# Fitting a minibinder to the surface of AmpD

The surface covered by this 94-residue minibinder consists of a short helical stretch and several neighbouring loops, with charged and nonpolar side chains intermixed. It belongs to AmpD, a 1,6-anhydro-N-acetylmuramyl-L-alanine amidase from Gammaproteobacteria.

Target sequence: MLISNHILDSAKLVRSPNYSERINDYDIRLIVIHCISLPPKIYGNSYIEDFFCNKLNTNDHEYFREIKDLRVSSHVLIKRSGEIIQFVPFNKKAWHAGLSSFKNEENCNEFSIGIELEGYHTEKYTNNQYESLVEVSKALINNYRDLNKDNIVGHSDISPERKEDPGKYFEWSYYLERL

Starting binder: SHEDVAKQADILQLMNEAAMKAGLKSAPDPHIVRKITDTATLMAGLKAVLALIREKKRRAPSRDVAESEARVESLIEQLSKLPPVNLTNVLHLM

Structure prediction before any mutation:
Amino acid sequence: MLISNHILDSAKLVRSPNYSERINDYDIRLIVIHCISLPPKIYGNSYIEDFFCNKLNTNDHEYFREIKDLRVSSHVLIKRSGEIIQFVPFNKKAWHAGLSSFKNEENCNEFSIGIELEGYHTEKYTNNQYESLVEVSKALINNYRDLNKDNIVGHSDISPERKEDPGKYFEWSYYLERL
Amino acid sequence: SHEDVAKQADILQLMNEAAMKAGLKSAPDPHIVRKITDTATLMAGLKAVLALIREKKRRAPSRDVAESEARVESLIEQLSKLPPVNLTNVLHLM
Repeated sequence: MLISNHILDSAKLVRSPNYSERINDYDIRLIVIHCISLPPKIYGNSYIEDFFCNKLNTNDHEYFREIKDLRVSSHVLIKRSGEIIQFVPFNKKAWHAGLSSFKNEENCNEFSIGIELEGYHTEKYTNNQYESLVEVSKALINNYRDLNKDNIVGHSDISPERKEDPGKYFEWSYYLERL
Repeated sequence: SHEDVAKQADILQLMNEAAMKAGLKSAPDPHIVRKITDTATLMAGLKAVLALIREKKRRAPSRDVAESEARVESLIEQLSKLPPVNLTNVLHLM
């Protein structure tokens, strides 16, 4: 898997409007692993894509009314099947981290790549998701000189006590050993 | 109600944006704001962020800091008129 013009060559591209410019387009030195499911613990639909594109239909579920005004995105989503979807070019800032800090630097969206795993923080992830995550992570490390396996974190690591994703069932050793 | 949760989730997002615009170096005091799970903890978080913005304003005044102060004051006023809700589902969103 290769990156061309900050886009994965083997991912489905679904362009999100929820992005902004990085202060420094070359400042890409952190990968942040998240999880998401809409509705919570429900998988295999297109609501996450709709949400990141401001197209979520609040009549489809009560939960969607709670989140309809949030403007958020990730760079990449990996579905339970291992399907890889990209929403934001890697040189652009996705809106994934919120209030965050890494090594005393705030505003982690500014220098990071957000990868969402379709899942929930109290559940395991699929083997196909780990395979795709390894593939995407290798492509990122090979393309961006300041990325390596030592600067990959969970959302909970940069927003402790506020966030719990990807959760205790994310197999960090299994993932990192394959990079 | 879901509309009440949605309004307070929006307030939470706007608080975070105001803190970033004011250039706050780190999250507010973890014991006061990091566990925002309901209306009461959101209110405590807003008040803590306001205190940090006011400290920043004394030391390094700017238009961004002044605008952030006014924004957070408005969010506190808005939240004071809303019913209590649980925000845990929104916090586990992504």

All structures and outcomes here come from computation, not from experiment. Each variant makes one replacement in the parent sequence, meaning the best binder so far, and is compared with it.

## 1. Leu24 to Arg

Leu24 lies in a binder loop, and its contacts are unknown because the starting design cannot be placed reliably on the target. Is the Arg variant predicted to bind more strongly?

No, it appears to bind more weakly, and Leu24 stays. The variant's placement is also uncertain, so contacts cannot explain the result.

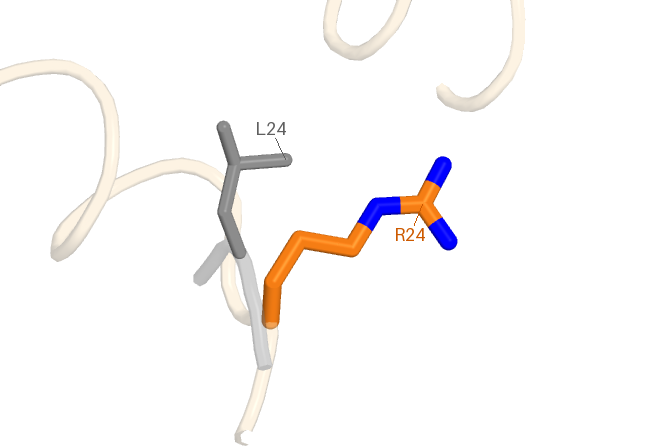
Leu24 to Arg, with the old binder laid onto the new pose, the old side chain gray and the new one orange; target residues, otherwise blue, are too distant to be drawn. The close-ups each come from a single predicted structure, whose polar contacts are dashed; the text goes by what most predictions agree on, which may be fewer bonds.

## 2. Asn89 to Met

Asn89, in the binder's fifth helix, likewise has no assignable partner. Does Met here make the binder stick better?

No, predicted binding worsens, and the replacement is dropped. Neither version settles convincingly on the target, leaving the cause open.

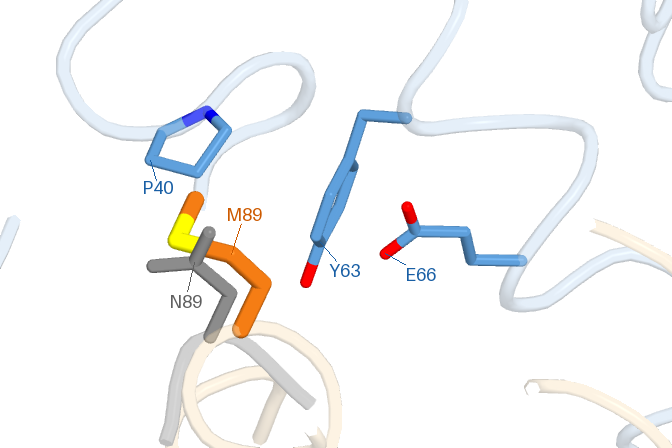
Asn89 to Met, with target residues Pro40, Tyr63 and Glu66.

## 3. Val5 to Ala

Val5 sits in the binder's first helix, its contacts uncertain. Is trimming it to Ala harmful or helpful to the complex?

It is predicted to be harmful, so Val5 remains. Ala offers less nonpolar surface, but there is no dependable model to show whether that matters.

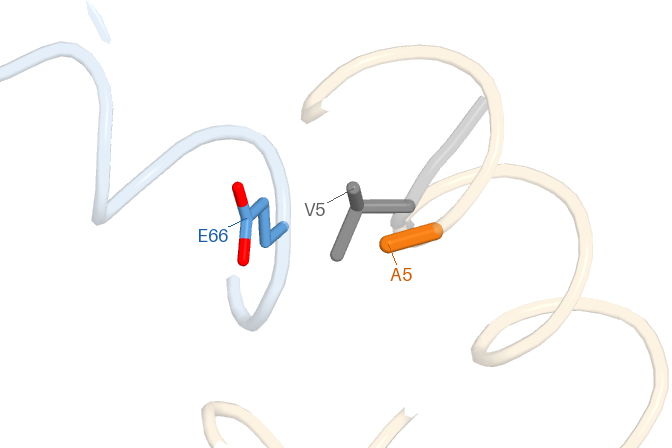
Val5 to Ala, with the target's Glu66.

## 4. Pro30 to Asn

Pro30 lies within the binder's second helix, with no reliable contacts to describe. Which label suits its replacement by Asn: beneficial, detrimental or neutral?

Beneficial, by a large predicted margin, and Asn30 enters the parent sequence. It makes no consistent target contact at this stage, so the gain probably comes from removing proline, which lacks the backbone NH needed for helical hydrogen bonding.

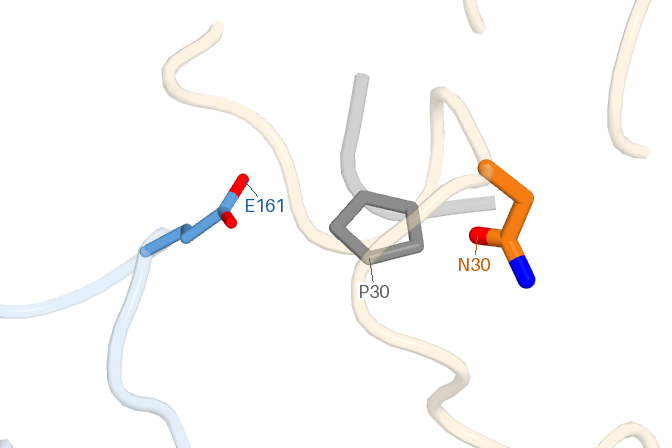
Pro30 to Asn, with the target's Glu161.

## 5. Asp10 to Arg

Asp10, in the binder's first helix, only grazes the target's Asp69 and Leu70. What should Arg here mean for target engagement?

Much stronger engagement is predicted, and Arg10 is carried forward. It rests against the target's Asp69 and Arg71. Elsewhere, binder Ala6 gains contact with target Lys68, and binder Val90 with target Glu66 and Ile67. Binder Lys35 loses its salt bridge to target Glu164, and binder Asn89 its packing against target Tyr63.

A plausible explanation is that a long, positive side chain relieves repulsion from Asp69 and lets the helix settle against this part of the target.

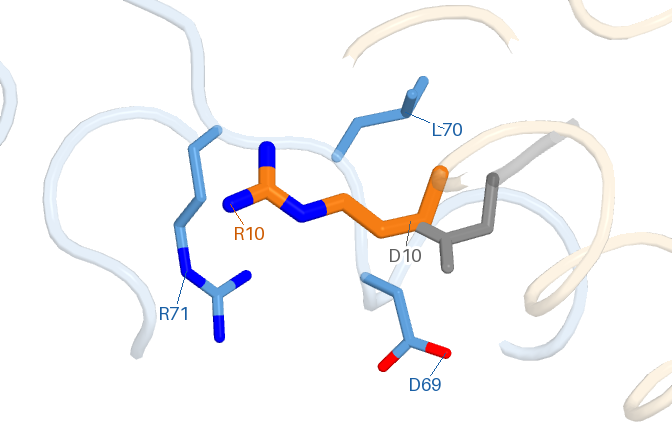
Asp10 to Arg, with target residues Asp69, Leu70 and Arg71.

## 6. Lys7 to Asn

One turn earlier, the binder's Lys7 brushes the target's Asp69. Is the Asn variant predicted to bind more strongly?

No, it appears weaker, and Lys7 stays. Asn keeps no regular contact with the target. Even a lightly touching lysine may help by holding positive charge near an acidic residue.

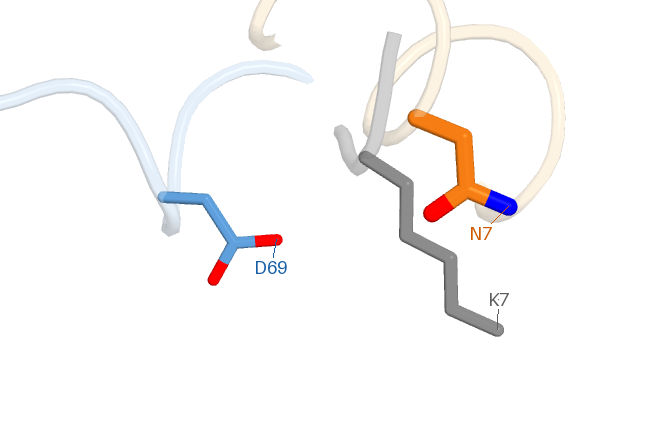
Lys7 to Asn, with the target's Asp69.

## 7. Arg34 to His

Arg34, in the binder's second helix, lies against the target's Glu161. Would His give the binder a better hold?

No, predicted binding stays roughly where it is, and the parent sequence stands. His has no lasting target contact, which suggests that the arginine's packing contributes little.

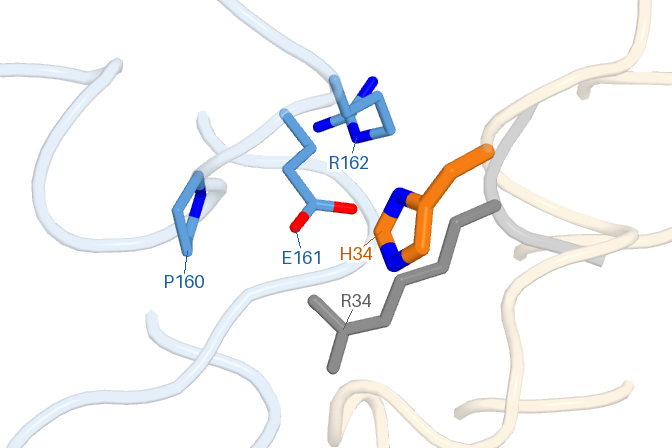
Arg34 to His, with target residues Pro160, Glu161 and Arg162.

## 8. Asp29 to Val

Asp29, also in the binder's second helix, has no consistent partner on the target. Does replacing it with Val harm or help the complex?

It is predicted to help, and Val29 joins the parent sequence. Val nestles against the target's Leu99. Binder Ser26 now meets target Ser100, and binder Asn30 hydrogen-bonds to the target's Glu161 and Leu99 backbone, while binder Arg34 leaves Glu161.

Covering a leucine with a nonpolar side chain avoids the cost of stripping water from a carboxylate, which probably helps this helix fit against the target loop.

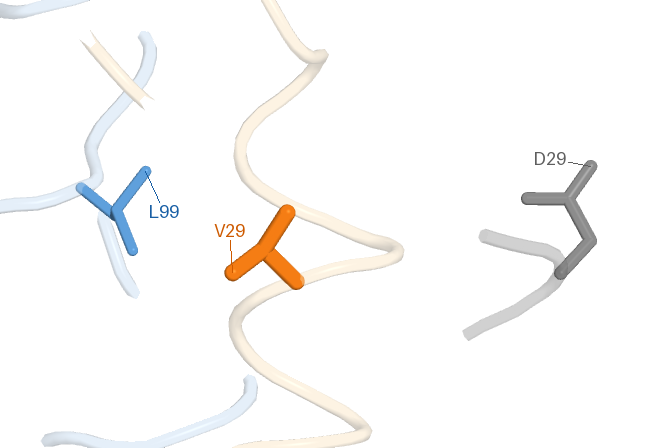
Asp29 to Val, with the old binder laid onto the new pose and the target's Leu99 drawn.

## 9. Gln13 to Asn

Gln13, in the binder's first helix, lies across the target's Leu70 and Arg71 and hydrogen-bonds to the Arg71 backbone. Is shortening it to Asn beneficial, detrimental or neutral?

Detrimental, according to the prediction, so Gln13 is retained. Asn only skims those residues and loses the hydrogen bond, apparently for lack of reach. Binder His92 gains packing against target Tyr63, but the binder's Ala6, Met20 and Asn30 lose interactions with the target's Asp69, Gly98 and Glu161, respectively.

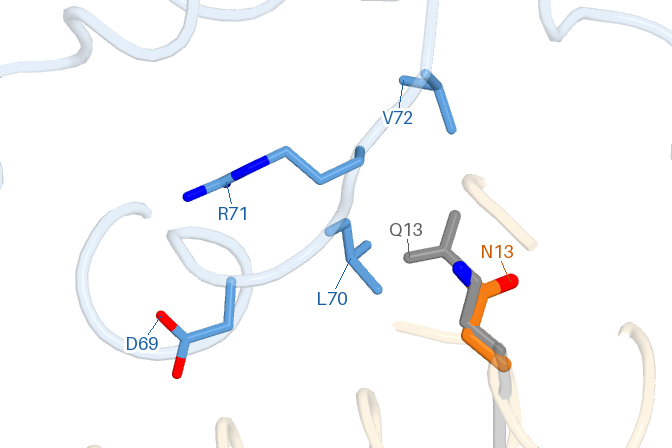
Gln13 to Asn, with target residues Asp69, Leu70, Arg71 and Val72.

## 10. Asn30 to Gln

The binder's Asn30 now hydrogen-bonds to the target's Glu161, Arg162 and Leu99 backbone. How is lengthening it to Gln expected to affect engagement?

Probably very little, and Asn30 stays. Gln trades those bonds for packing against the target's Leu99, Ser159 and Arg162. Binder Arg34 gains a salt bridge to target Glu161, which binder His31 no longer touches, and binder Ser26 bonds to the target's Ser100 backbone. The gains and losses may cancel.

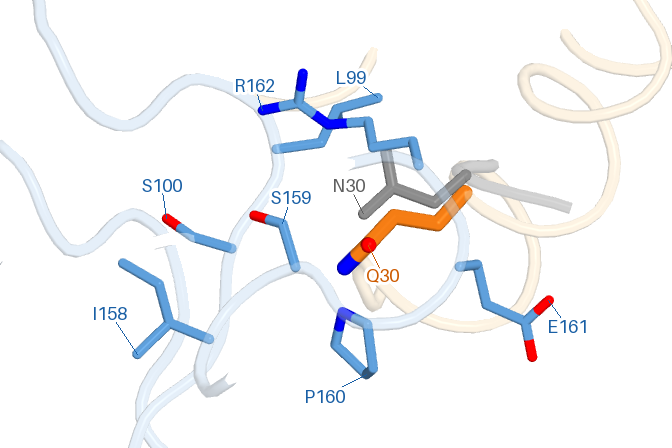
Asn30 to Gln, with target residues including Leu99, Ser159, Glu161 and Arg162.

## 11. His31 to Met

His31, in the binder's second helix, leans on the target's Glu161. Is the Met variant predicted to bind more tightly?

No, it appears comparable and is not kept. Met touches the same glutamate, so this contact does not seem to require the histidine ring.

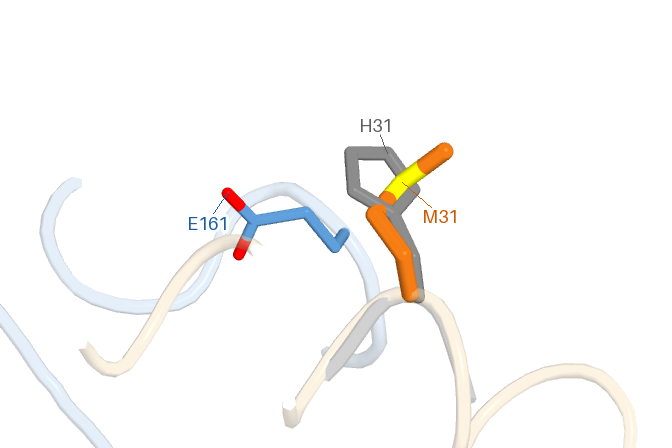
His31 to Met, with the target's Glu161.

## 12. Asn16 to Asp

Asn16, in the binder's first helix, touches the target's Leu99. Does Asp here make the binder stick better?

No, computed binding is about the same, and Asn16 remains. Asp keeps that contact and adds a salt bridge to target Arg162. Among other shifts, binder Glu3 pairs with target Lys68, while binder Asn30 loses its hydrogen bond to target Glu161. The new attractions may only repay that loss and the cost of partly burying a charge.

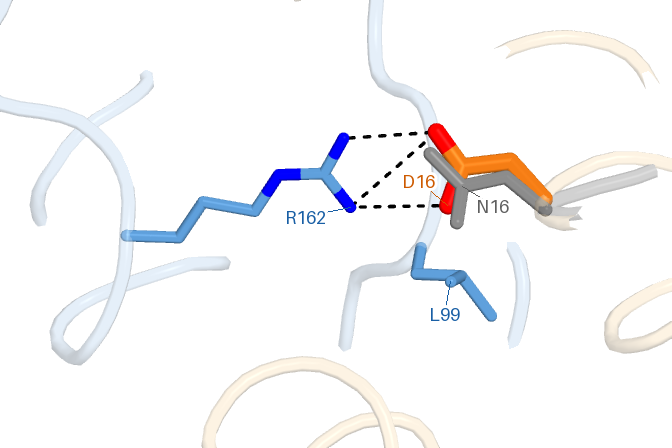
Asn16 to Asp, with target residues Leu99 and Arg162.

## 13. Asn89 to Arg

In the current parent sequence, Asn89 hydrogen-bonds through its backbone to the target's Tyr63. Is Arg here harmful or helpful?

Neither, in the prediction, so it is not adopted. The backbone bond persists, and Arg adds a salt bridge to target Glu66. Competition from water may leave that pairing with little net value.

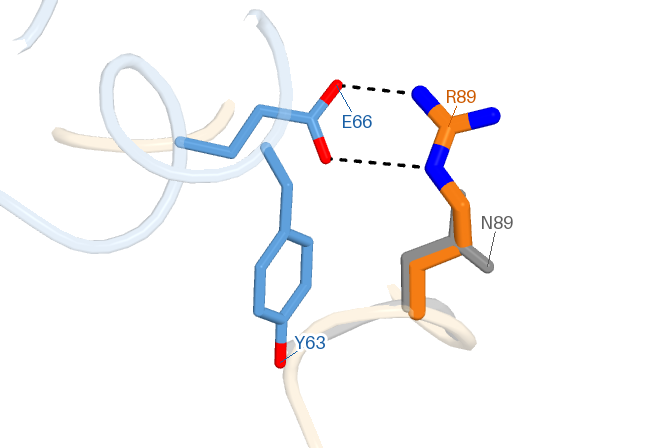
Asn89 to Arg, with target residues Tyr63 and Glu66.

## 14. Ala6 to Leu

Ala6, in the binder's first helix, sits against the target's Glu66, Lys68 and Asp69. Should its replacement by Leu be called beneficial, detrimental or neutral?

Detrimental, with a large predicted loss, and Ala6 stays. Leu touches the same residues plus target Ile67, but binder Arg10 loses contact with target Asp69, and binder Asn30 its hydrogen bond to target Glu161. The extra bulk probably props the helix away from its preferred position.

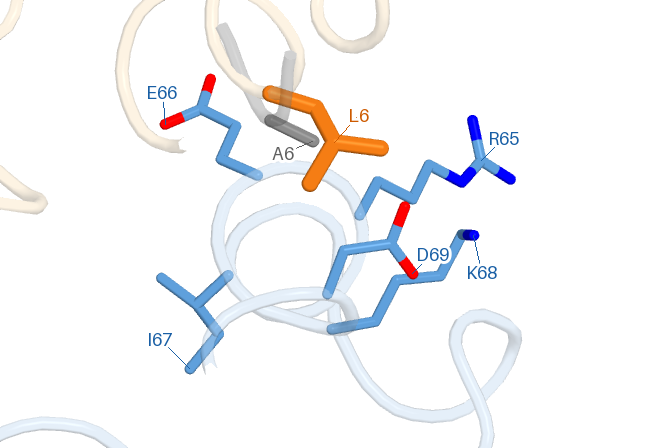
Ala6 to Leu, with target residues Arg65 through Asp69.

## 15. Ser26 to Ala

Ser26, in the binder's second helix, touches the target's Leu99 and Ser100 and hydrogen-bonds to target Glu106 through both backbone and side chain. What consequence is expected from Ala here?

Probably no change in engagement, and Ser26 is retained. Ala preserves the packing and the backbone bond, suggesting that the hydroxyl is dispensable.

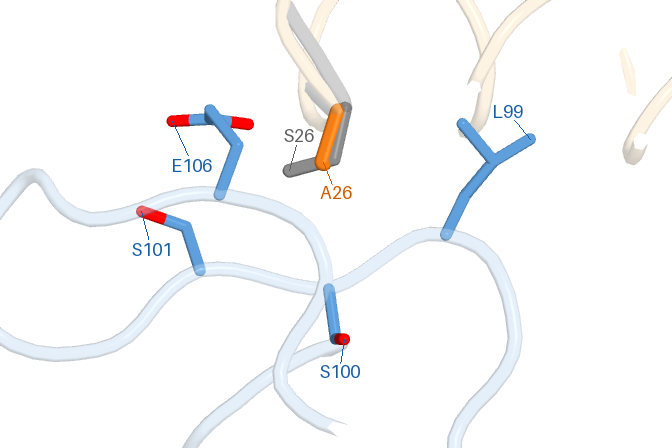
Ser26 to Ala, with target residues Leu99, Ser100, Ser101 and Glu106.

## 16. Asn30 to Ile

The binder's Asn30 makes polar contacts with the target's Glu161, Arg162 and Leu99 backbone. Is the Ile variant predicted to bind more strongly?

No, it appears comparable, leaving the parent sequence unchanged. Ile rests against the target's Leu99 and Arg162. Binder Arg34 forms a salt bridge with target Glu161 as binder His31 leaves it, and the binder's Met20 backbone bonds to target Asn107. The similar results for Asn, Gln and Ile support the idea that avoiding proline matters most here.

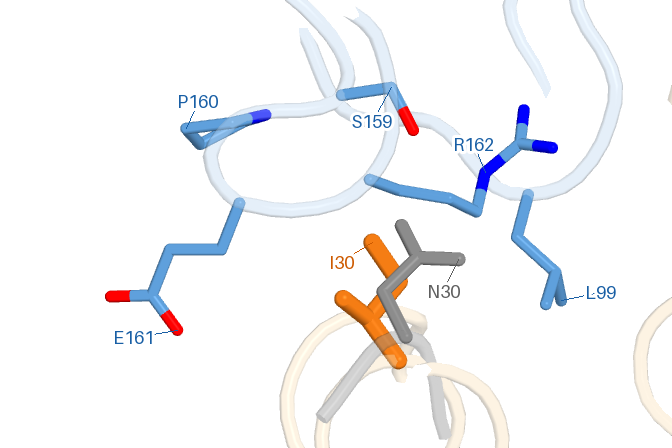
Asn30 to Ile, with target residues Leu99 and Ser159 through Arg162.

## 17. Gln13 to Trp

The binder's Gln13 spans the target's Leu70 and Arg71, bonding to the latter's backbone. Would Trp make the binder hold on better?

No, modelled binding worsens, and Gln13 stays. Trp keeps both the packing and the bond, but its surroundings shift. Binder Arg10 bonds to the target's Asp69 backbone and comes close to the positive charge of target Arg71. Binder Ala6 loses target Asp69, while binder Ala19 gains target Leu99. Accommodating the large ring may cost more in repulsion and fit than it returns.

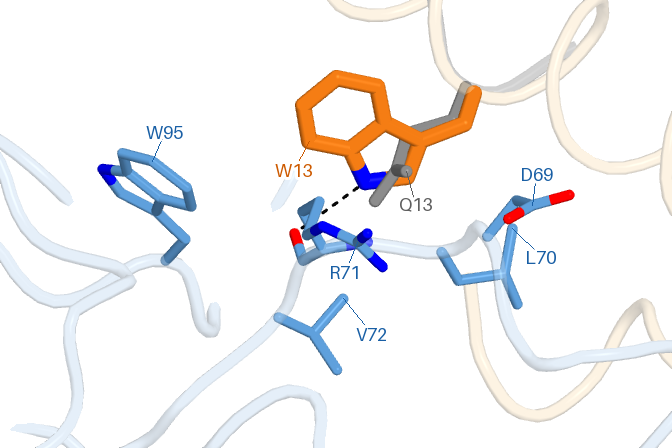
Gln13 to Trp, with target residues Asp69 through Val72 and Trp95.

## 18. Asn89 to Pro

The binder's Asn89 reaches the target's Tyr63 through a backbone hydrogen bond. Is Pro here harmful or helpful to the complex?

Neither: the prediction is roughly neutral, and Asn89 stays. Pro preserves the bond, which may explain why this parent sequence tolerates it as it does Arg. The earlier loss with Met, in the starting design, remains unexplained.

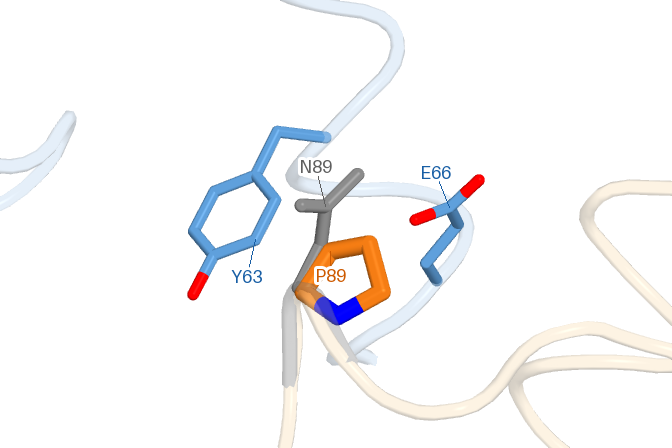
Asn89 to Pro, with target residues Tyr63 and Glu66.

## What does this target want from a binder?

The best design combines Asp10 to Arg, Asp29 to Val and Pro30 to Asn. It has a confidently modelled interface and is predicted to bind far better than the start.

Final binder: SHEDVAKQARILQLMNEAAMKAGLKSAPVNHIVRKITDTATLMAGLKAVLALIREKKRRAPSRDVAESEARVESLIEQLSKLPPVNLTNVLHLM

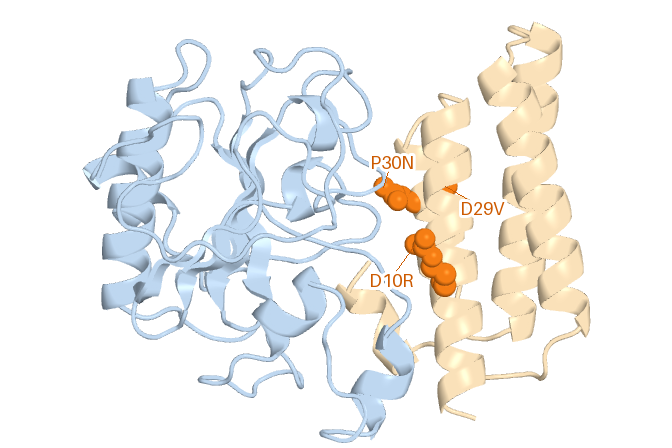
The whole final complex, with the target pale blue, the binder pale orange and the side chains that differ from the start as orange spheres.

Along the target's Glu66 to Arg71 stretch, the predictions favor a closely fitting binder helix with small Ala6, positive Lys7 and Arg10, and Gln13 reaching the target backbone. Around the target's Leu99, they favor nonpolar Val29 and a replacement for proline at binder position 30, where Asn, Gln and Ile serve about equally.

In the final model, binder Met20 also covers target Leu99, and binder Leu93 sits among the target's Ile36, Leu38, Phe51, Tyr63 and Ile67, with binder Val90 and Met94 packing nearby. These sites look suited to nonpolar side chains, although no variant tests them. Binder positions 16, 26, 31 and 34 tolerate the replacements tried, as does 89 in the final background, and extra salt bridges bring no clear predicted gain.

The predictions disfavor Asp at binder positions 10 and 29, Pro at 30, added bulk at 6, loss of the lysine at 7, and either a shorter or a much larger side chain at 13.